Target, 8-oxo-dGTP diphosphatase: MRVTAGLLEMDDKLLIAQRKKGDNLEYKWELPGGKIEKNESPEECLRRELNEEFGIVVKVTEFFSSSEYNYEHGKILLLAYKVKHVSGEIKPLTHEKVEWVKVNDLTAYDFAEADKPLINKYLKQKHAI

Starting minibinder, 63 residues: SKQETIRTLKNMLKDLNAELKIIWDKMEATPDGKEYDKLEAAELRYIVMYDAVEDRLEAVLAQ

A model of the two together, with the target as the first chain:
Amino acid sequence: MRVTAGLLEMDDKLLIAQRKKGDNLEYKWELPGGKIEKNESPEECLRRELNEEFGIVVKVTEFFSSSEYNYEHGKILLLAYKVKHVSGEIKPLTHEKVEWVKVNDLTAYDFAEADKPLINKYLKQKHAI
Amino acid sequence: SKQETIRTLKNMLKDLNAELKIIWDKMEATPDGKEYDKLEAAELRYIVMYDAVEDRLEAVLAQ
């Protein structure tokens, strides 16, 4: 199953979102995104998901990295892309809440297991020259 | 040199990203079916190549 994740940066902060109470992975933090639908590019998927989840318009700029997560019935391939905010005010329409987080503060958040390798890669890239 | 290797690997990542953008544009224009499935397979191959280059860059930076 192919799932997108968006790396939306503003003012040296990264947007992260907390899953709702009662949801699978309740209260875990994640990079926002969703499942790629049939006949949909990752760019289309992220534009659609971020509009649905937050009411915003974004531009997908480049591929960042991937993460595989194995669960009992198969694999999730989480595909992370850099995105740029174009318009709209961020509203957490499907999440418990959202936060803009500085790079050095990301380690304090309880991320879903599938997101952890992507967050670690992001931290390494930000600390590399 | 180490710096020359780093520059080469970064340029490879940039080129792989450009190829992925081309694949994405084609996927948006391609109806569901056999041709779309070929584009998905190509996307995955470029992602695998990207991950391999990224791993090599990390190893060089750790030296």
């Amino acid at each position: 199953m192919r799932v997108t994740a968006g790396l939306l940066e503003m003012d040296d902060k990264l947007l992260i979102a907390q899953r709702k109470k009662g949801d699978n992975l309740e209260y875990k933090w994640e990079l926002p995104g969703g499942k790629i639908e049939k006949n949909e590019s990752p760019e289309e998927c992220l534009r659609r998901e971020l509009n649905e989840e937050f009411g915003i318009v974004v531009k997908v700029t480049e591929f960042f990295s991937s993460s595989e997560y194995n669960y009992e019935h198969g694999k999730i391939l989480l595909l992370a892309y850099k995105v740029k905010h174009v318009s709209g005010e961020i509203k957490p329409l499907t999440h418990e809440k959202v936060e803009w987080v500085k790079v050095n503060d990301l380690t304090a958040y309880d991320f879903a297991e599938a997101d952890k390798p992507l967050i670690n890669k992001y931290l390494k890239q930000k600390h590399a020259i | 040199s180490k710096q020359e290797t780093i520059r080469t690997l970064k340029n490879m990542l940039k080129d792989l990203n450009a190829e992925l953008k081309i694949i994405w544009d084609k996927m948006e224009a391609t109806p569901d079916g056999k041709e779309y499935d070929k584009l998905e397979a190509a996307e995955l191959r470029y992602i695998v190549m990207y991950d391999a280059v990224e791993d090599r860059l990390e190893a060089v930076l750790a030296q």

The site centres on target strands carrying Phe63, Leu79 and Tyr81, with Arg2, Ser65 and Ser66 as polar neighbours. It also takes in a glutamate-rich stretch of the target from Lys38 to Glu44 and a helix bearing Lys121. The binder lays two helices across this surface. All structures and binding outcomes here are computational estimates, and none has been measured.

## Trial 1: position 28

The substitution p.Glu28Phe is predicted to diminish binding sharply. In the binder's first helix, Glu28 forms a salt bridge with target Arg47 but also lies against the like-charged target Glu44. Phenylalanine replaces that charge with a bulky ring, and the complex can no longer be modelled reliably.

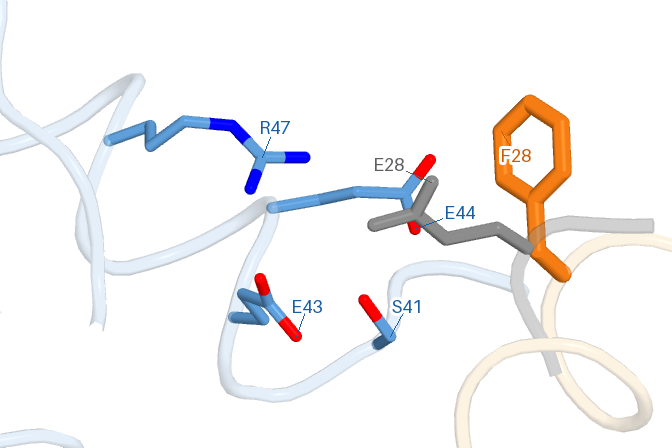
p.Glu28Phe beside target Glu44 and Arg47, with the old side chain gray, the new one orange and target residues blue. These views use one predicted model apiece and draw its polar contacts as dashes; the description keeps to bonds found in a majority of the models.

## Trial 2: position 50

With p.Tyr50Glu, the design ranks far lower. Tyr50, on the binder's second helix, rests against target Phe63, whereas the variant has no dependable placement. A carboxylate is probably a poor partner for that hydrophobic ring.

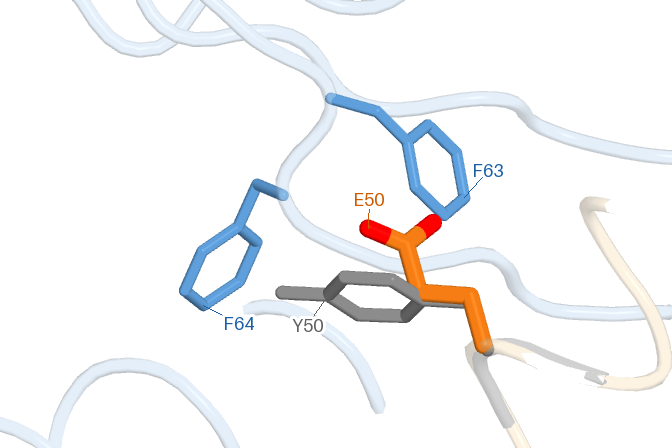
p.Tyr50Glu, laid onto the earlier pose, near target Phe63 and Phe64.

## Trial 3: position 28

p.Glu28Tyr is predicted to be harmful. The contacts with target Glu44 and Arg47 again give way to an uncertain pose, suggesting that a rigid aromatic ring fits badly here even with a hydroxyl.

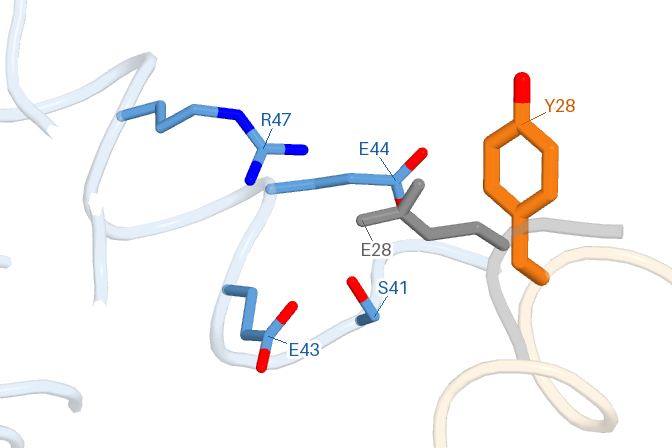
p.Glu28Tyr with target Ser41, Glu43, Glu44 and Arg47.

## Trial 4: position 50

The prediction for p.Tyr50Ile is strongly deleterious. Without the binder's ring against target Phe63, no convincing docking emerges. Hydrophobicity alone seems insufficient, perhaps because branched isoleucine offers no flat face.

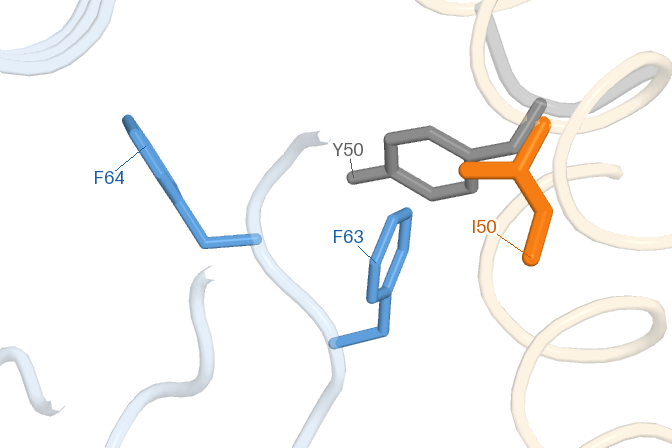
p.Tyr50Ile beside target Phe63 and Phe64.

## Trial 5: position 28

p.Glu28Ala is predicted to boost binding greatly, and the variant becomes the parent sequence, the design on which later substitutions are made. Alanine gives up the salt bridge to target Arg47 and nestles against target Glu40 and Ser41. Binder Trp24 now reaches target Leu79, though binder Asp32 and Ile47 lose packing contacts. The likely benefit is relief from repulsion by target Glu44 without the bulk of a ring.

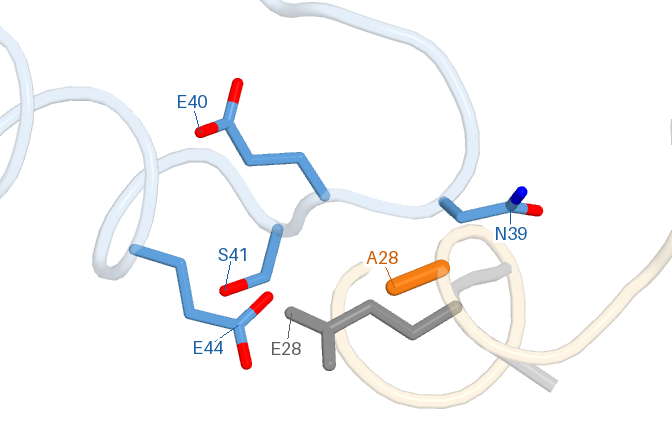
p.Glu28Ala, with the old binder laid onto the new pose, near target Glu40, Ser41 and Glu44.

## Trial 6: position 28

p.Ala28Thr ranks lower than the parent sequence. Threonine keeps alanine's contacts and adds target Asn39, but binder Trp24 parts from target Leu79. Branching close to the backbone may keep the helix from seating as well.

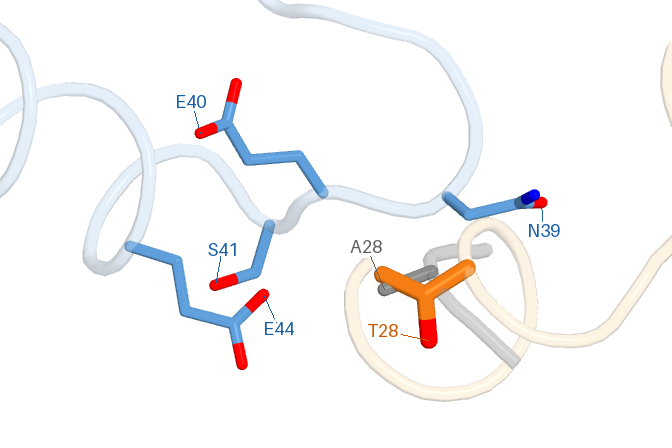
p.Ala28Thr among target Asn39, Glu40 and Ser41.

## Trial 7: positions 21 and 25

The pair p.Lys21Arg/p.Asp25Arg is predicted to be very harmful. Binder Arg21 retains the salt bridge to target Glu43, while Arg25 finds no lasting partner where aspartate grazed target Ser41. Binder Trp24 also loses target Leu79. These modest changes do not explain so large a drop, and neither substitution can be blamed alone.

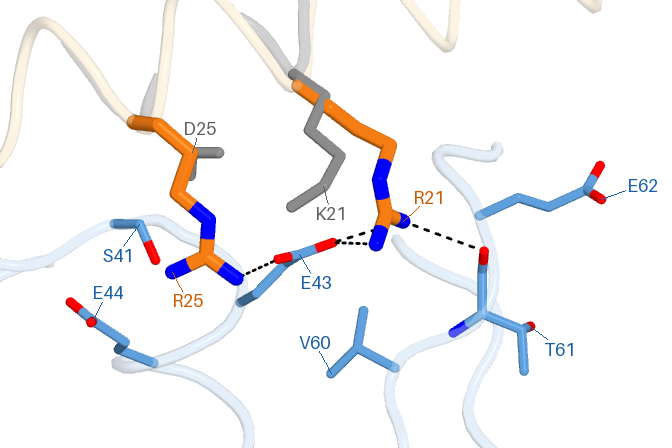
p.Lys21Arg/p.Asp25Arg near target Ser41, Glu43 and Glu62.

## Trial 8: positions 24 and 28

Together, p.Trp24Ile/p.Ala28Asn are predicted to diminish binding. Binder Trp24 spans target Pro42, Phe63, Leu79 and Tyr81, but isoleucine meets only target Glu43, and the binder shifts. Asparagine hydrogen-bonds to target Ser41 and Glu43. Those bonds plausibly fail to repay the loss of broad hydrophobic packing, although the two effects are not separated.

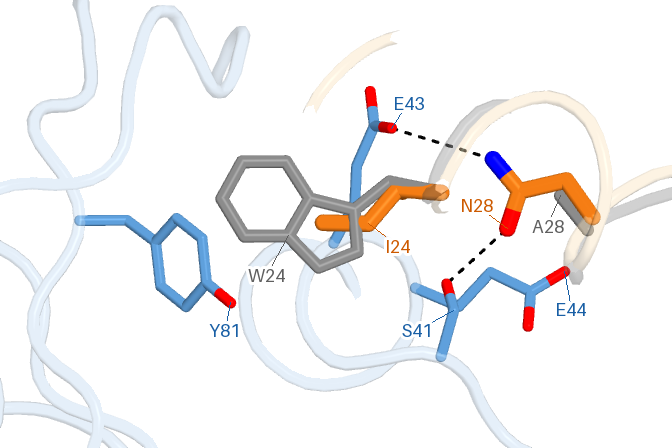
p.Trp24Ile/p.Ala28Asn, with the old binder laid onto the new pose, near target Ser41, Glu43 and Tyr81.

## Trial 9: position 50

p.Tyr50His is predicted to be beneficial and is carried forward. Histidine keeps a flat ring on target Phe63. Binder Asp51 gains hydrogen bonds to target Ser65 and the Ser66 backbone, and binder Glu54 trades its salt bridge with target Lys121 for a hydrogen bond to target Gln125. The smaller ring may let its neighbours settle closer to the strand.

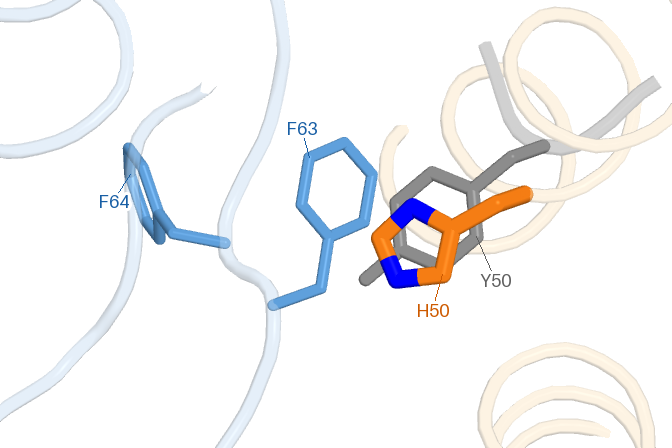
p.Tyr50His next to target Phe63 and Phe64.

## Trial 10: position 61

p.Leu61Val is predicted to be neutral and is not kept. Near the binder's C terminus, valine rests on target Ala128, which leucine only brushes, while binder Trp24 loses target Leu79. The changes may offset each other or simply matter little.

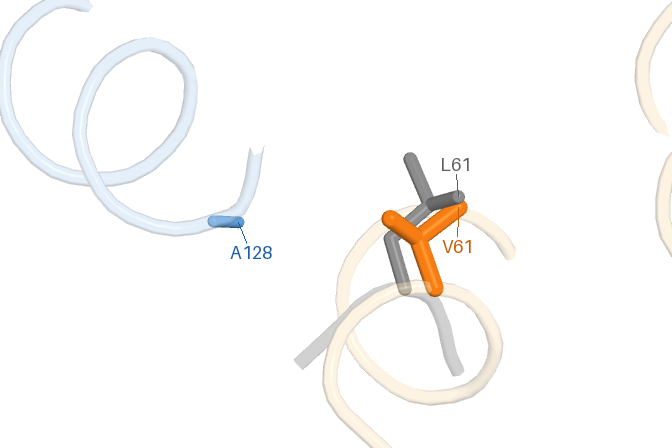
p.Leu61Val beside target Ala128.

## Trial 11: position 58

p.Glu58Ile ranks higher and joins the parent sequence. The binder's glutamate contacts only target Lys121, whereas isoleucine lies across Lys121, Lys124 and Gln125 of the target helix. These polar residues have hydrocarbon stems, which probably make a good bed for a nonpolar side chain.

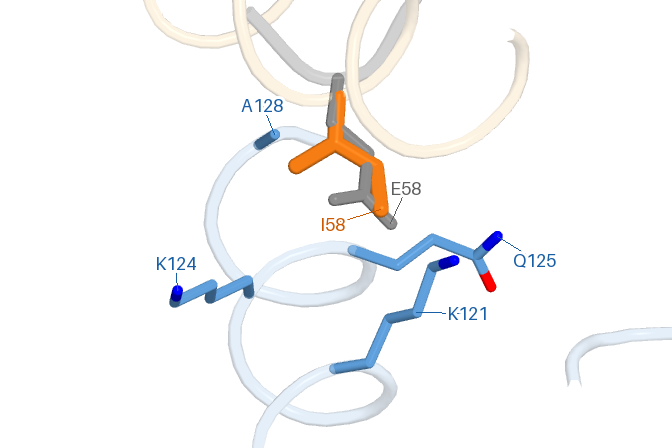
p.Glu58Ile with target Lys121, Lys124 and Gln125.

## Trial 12: position 28

p.Ala28Lys is predicted to be harmless but brings no gain, so alanine stays. Lysine runs along target Asn39 and Glu40 and forms a salt bridge with target Glu44. The position can evidently take a long side chain, perhaps because this one is flexible and complements the local charge.

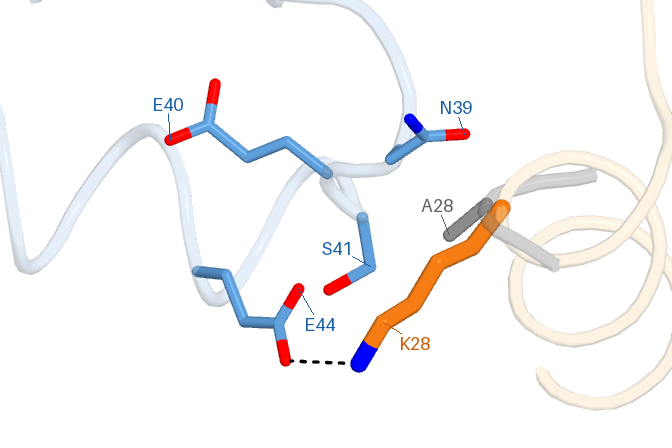
p.Ala28Lys near target Asn39, Glu40 and Glu44.

## Trial 13: positions 50 and 54

p.His50Phe/p.Glu54Gly ranks about level with the parent sequence, which is retained. Phenylalanine preserves the ring contact with target Phe63, while glycine drops the contacts with target Lys121 and Gln125. Binder Asn17 gains a hydrogen bond to the target backbone at Phe63. Binder Glu54 may be dispensable, although the substitutions could be compensating for each other.

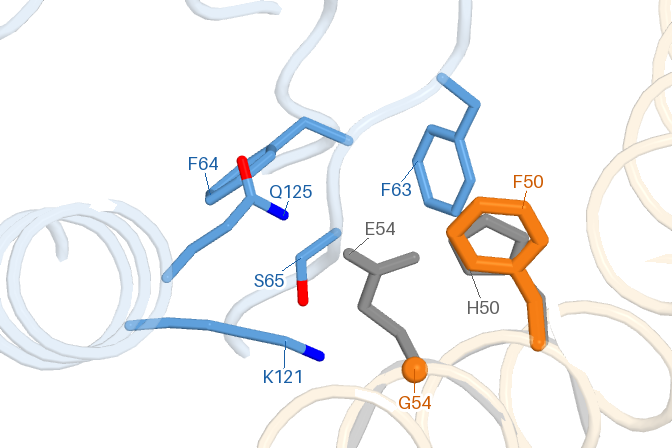
p.His50Phe/p.Glu54Gly with target Phe63, Lys121 and Gln125.

## Trial 14: positions 47 and 54

The combination p.Ile47Val/p.Glu54Ser is predicted to be helpful, and both substitutions are adopted. Valine keeps target Phe63 and adds target Ser66. Serine hydrogen-bonds to target Lys121, where glutamate bonded to target Gln125. Binder Tyr36 and Glu43 gain contacts with target Arg2, although binder Lys21 loses its salt bridge. Shorter side chains may seat the second helix more snugly, but neither earns separate credit.

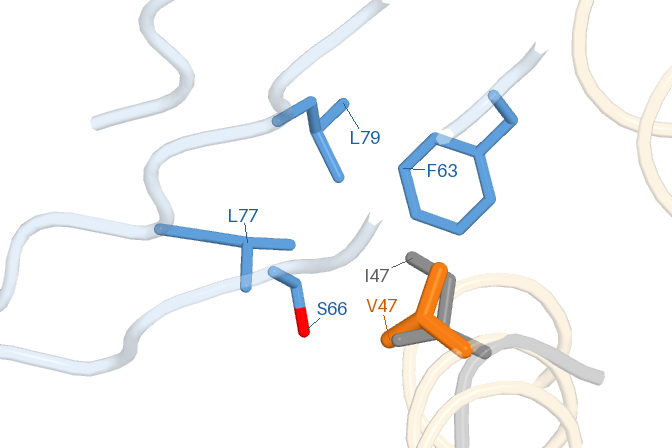
p.Ile47Val among target Phe63, Ser66, Leu77 and Leu79.

## Trial 15: position 47

A large loss of binding is predicted for p.Val47Tyr. Tyrosine reaches target Phe63 and Leu79 and hydrogen-bonds to target Tyr81. However, binder Trp24 loses the first two of those partners, and binder Ala28 loses target Glu40. The new ring appears to compete with the tryptophan for one hydrophobic patch.

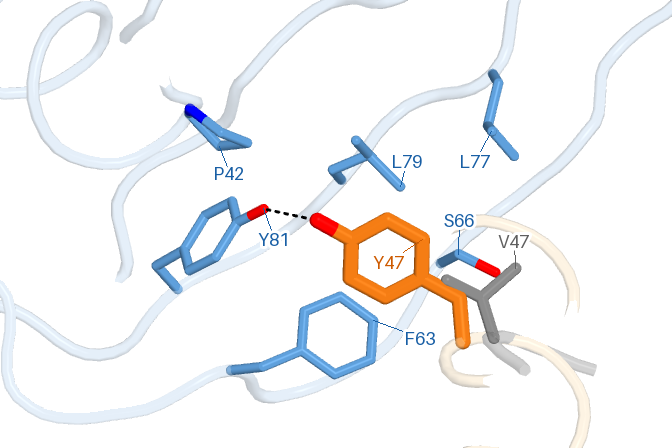
p.Val47Tyr with target Phe63, Leu79 and Tyr81.

## Trial 16: position 62

p.Ala62Met leaves predicted binding about unchanged and is not retained. Methionine turns a glancing contact with target Ala128 into a fuller one. As at binder position 61, extra packing on this edge seems to add little.

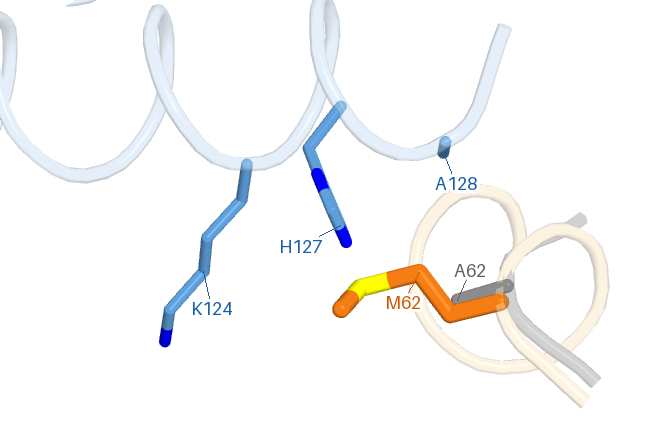
p.Ala62Met near target Lys124, His127 and Ala128.

## Trial 17: positions 44 and 55

p.Leu44Tyr/p.Asp55Gln is predicted to be deleterious. Tyrosine hydrogen-bonds to target Glu68, which leucine scarcely reaches, but glutamine forfeits the salt bridge to target Lys121. Binder Asp51 pairs with that lysine instead and loses some of its hold on target Ser65 and Ser66. This rearrangement may account for the decline, though either substitution could contribute.

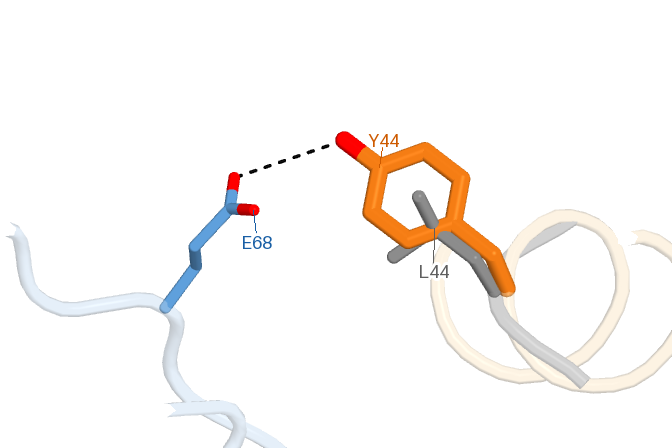
p.Leu44Tyr beside target Glu68.

## Trial 18: position 40

The prediction for p.Glu40Asp is neutral, and the parent sequence stands. Either acid at this binder position only skims target Arg2. The hydrogen bond from binder Tyr36 to that arginine disappears without evident cost.

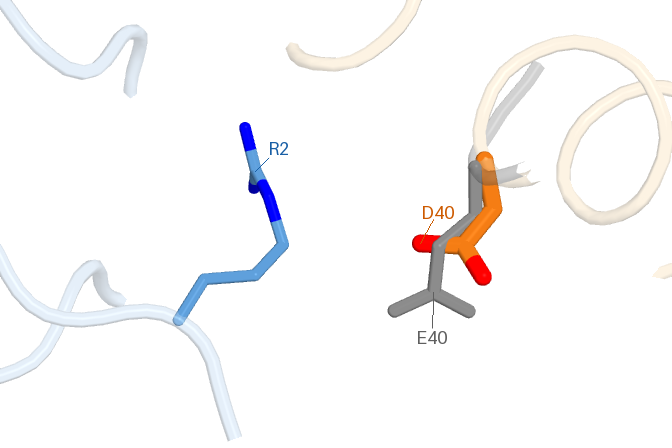
p.Glu40Asp near target Arg2.

## The resulting design

The best design carries p.Glu28Ala/p.Ile47Val/p.Tyr50His/p.Glu54Ser/p.Glu58Ile. It ranks far higher than the start, and its interface is modelled with confidence.

Final sequence: SKQETIRTLKNMLKDLNAELKIIWDKMAATPDGKEYDKLEAAELRYVVMHDAVSDRLIAVLAQ

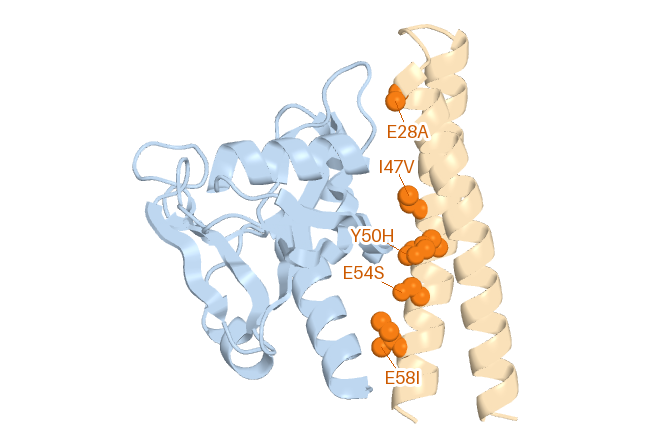
The whole final complex, with the target pale blue, the binder pale orange and side chains that differ from the start as orange spheres.

## What the target wants

The predictions favor a core around target Phe63, built from binder Leu20, the broad ring of Trp24, a compact aliphatic residue at 47 and a flat ring at 50, where histidine outranks tyrosine. At binder position 28, facing the target's acidic stretch, they favor alanine or a flexible, positive lysine.

Along the second helix, the favored arrangement has binder Asp51 bonding to target Ser65 and Ser66, binder Ser54 and Asp55 engaging target Lys121, and a nonpolar Ile58 on the target helix. Binder Glu43 supplies a countercharge for target Arg2.

The predictions disfavor glutamate, aromatic rings or threonine at binder position 28, glutamate or isoleucine at 50, and tyrosine at 47. Paired substitutions also caution against arginines at 21 and 25 and against replacing binder Trp24 or Asp55. New contacts appear to be worth little when they displace the packing around target Phe63.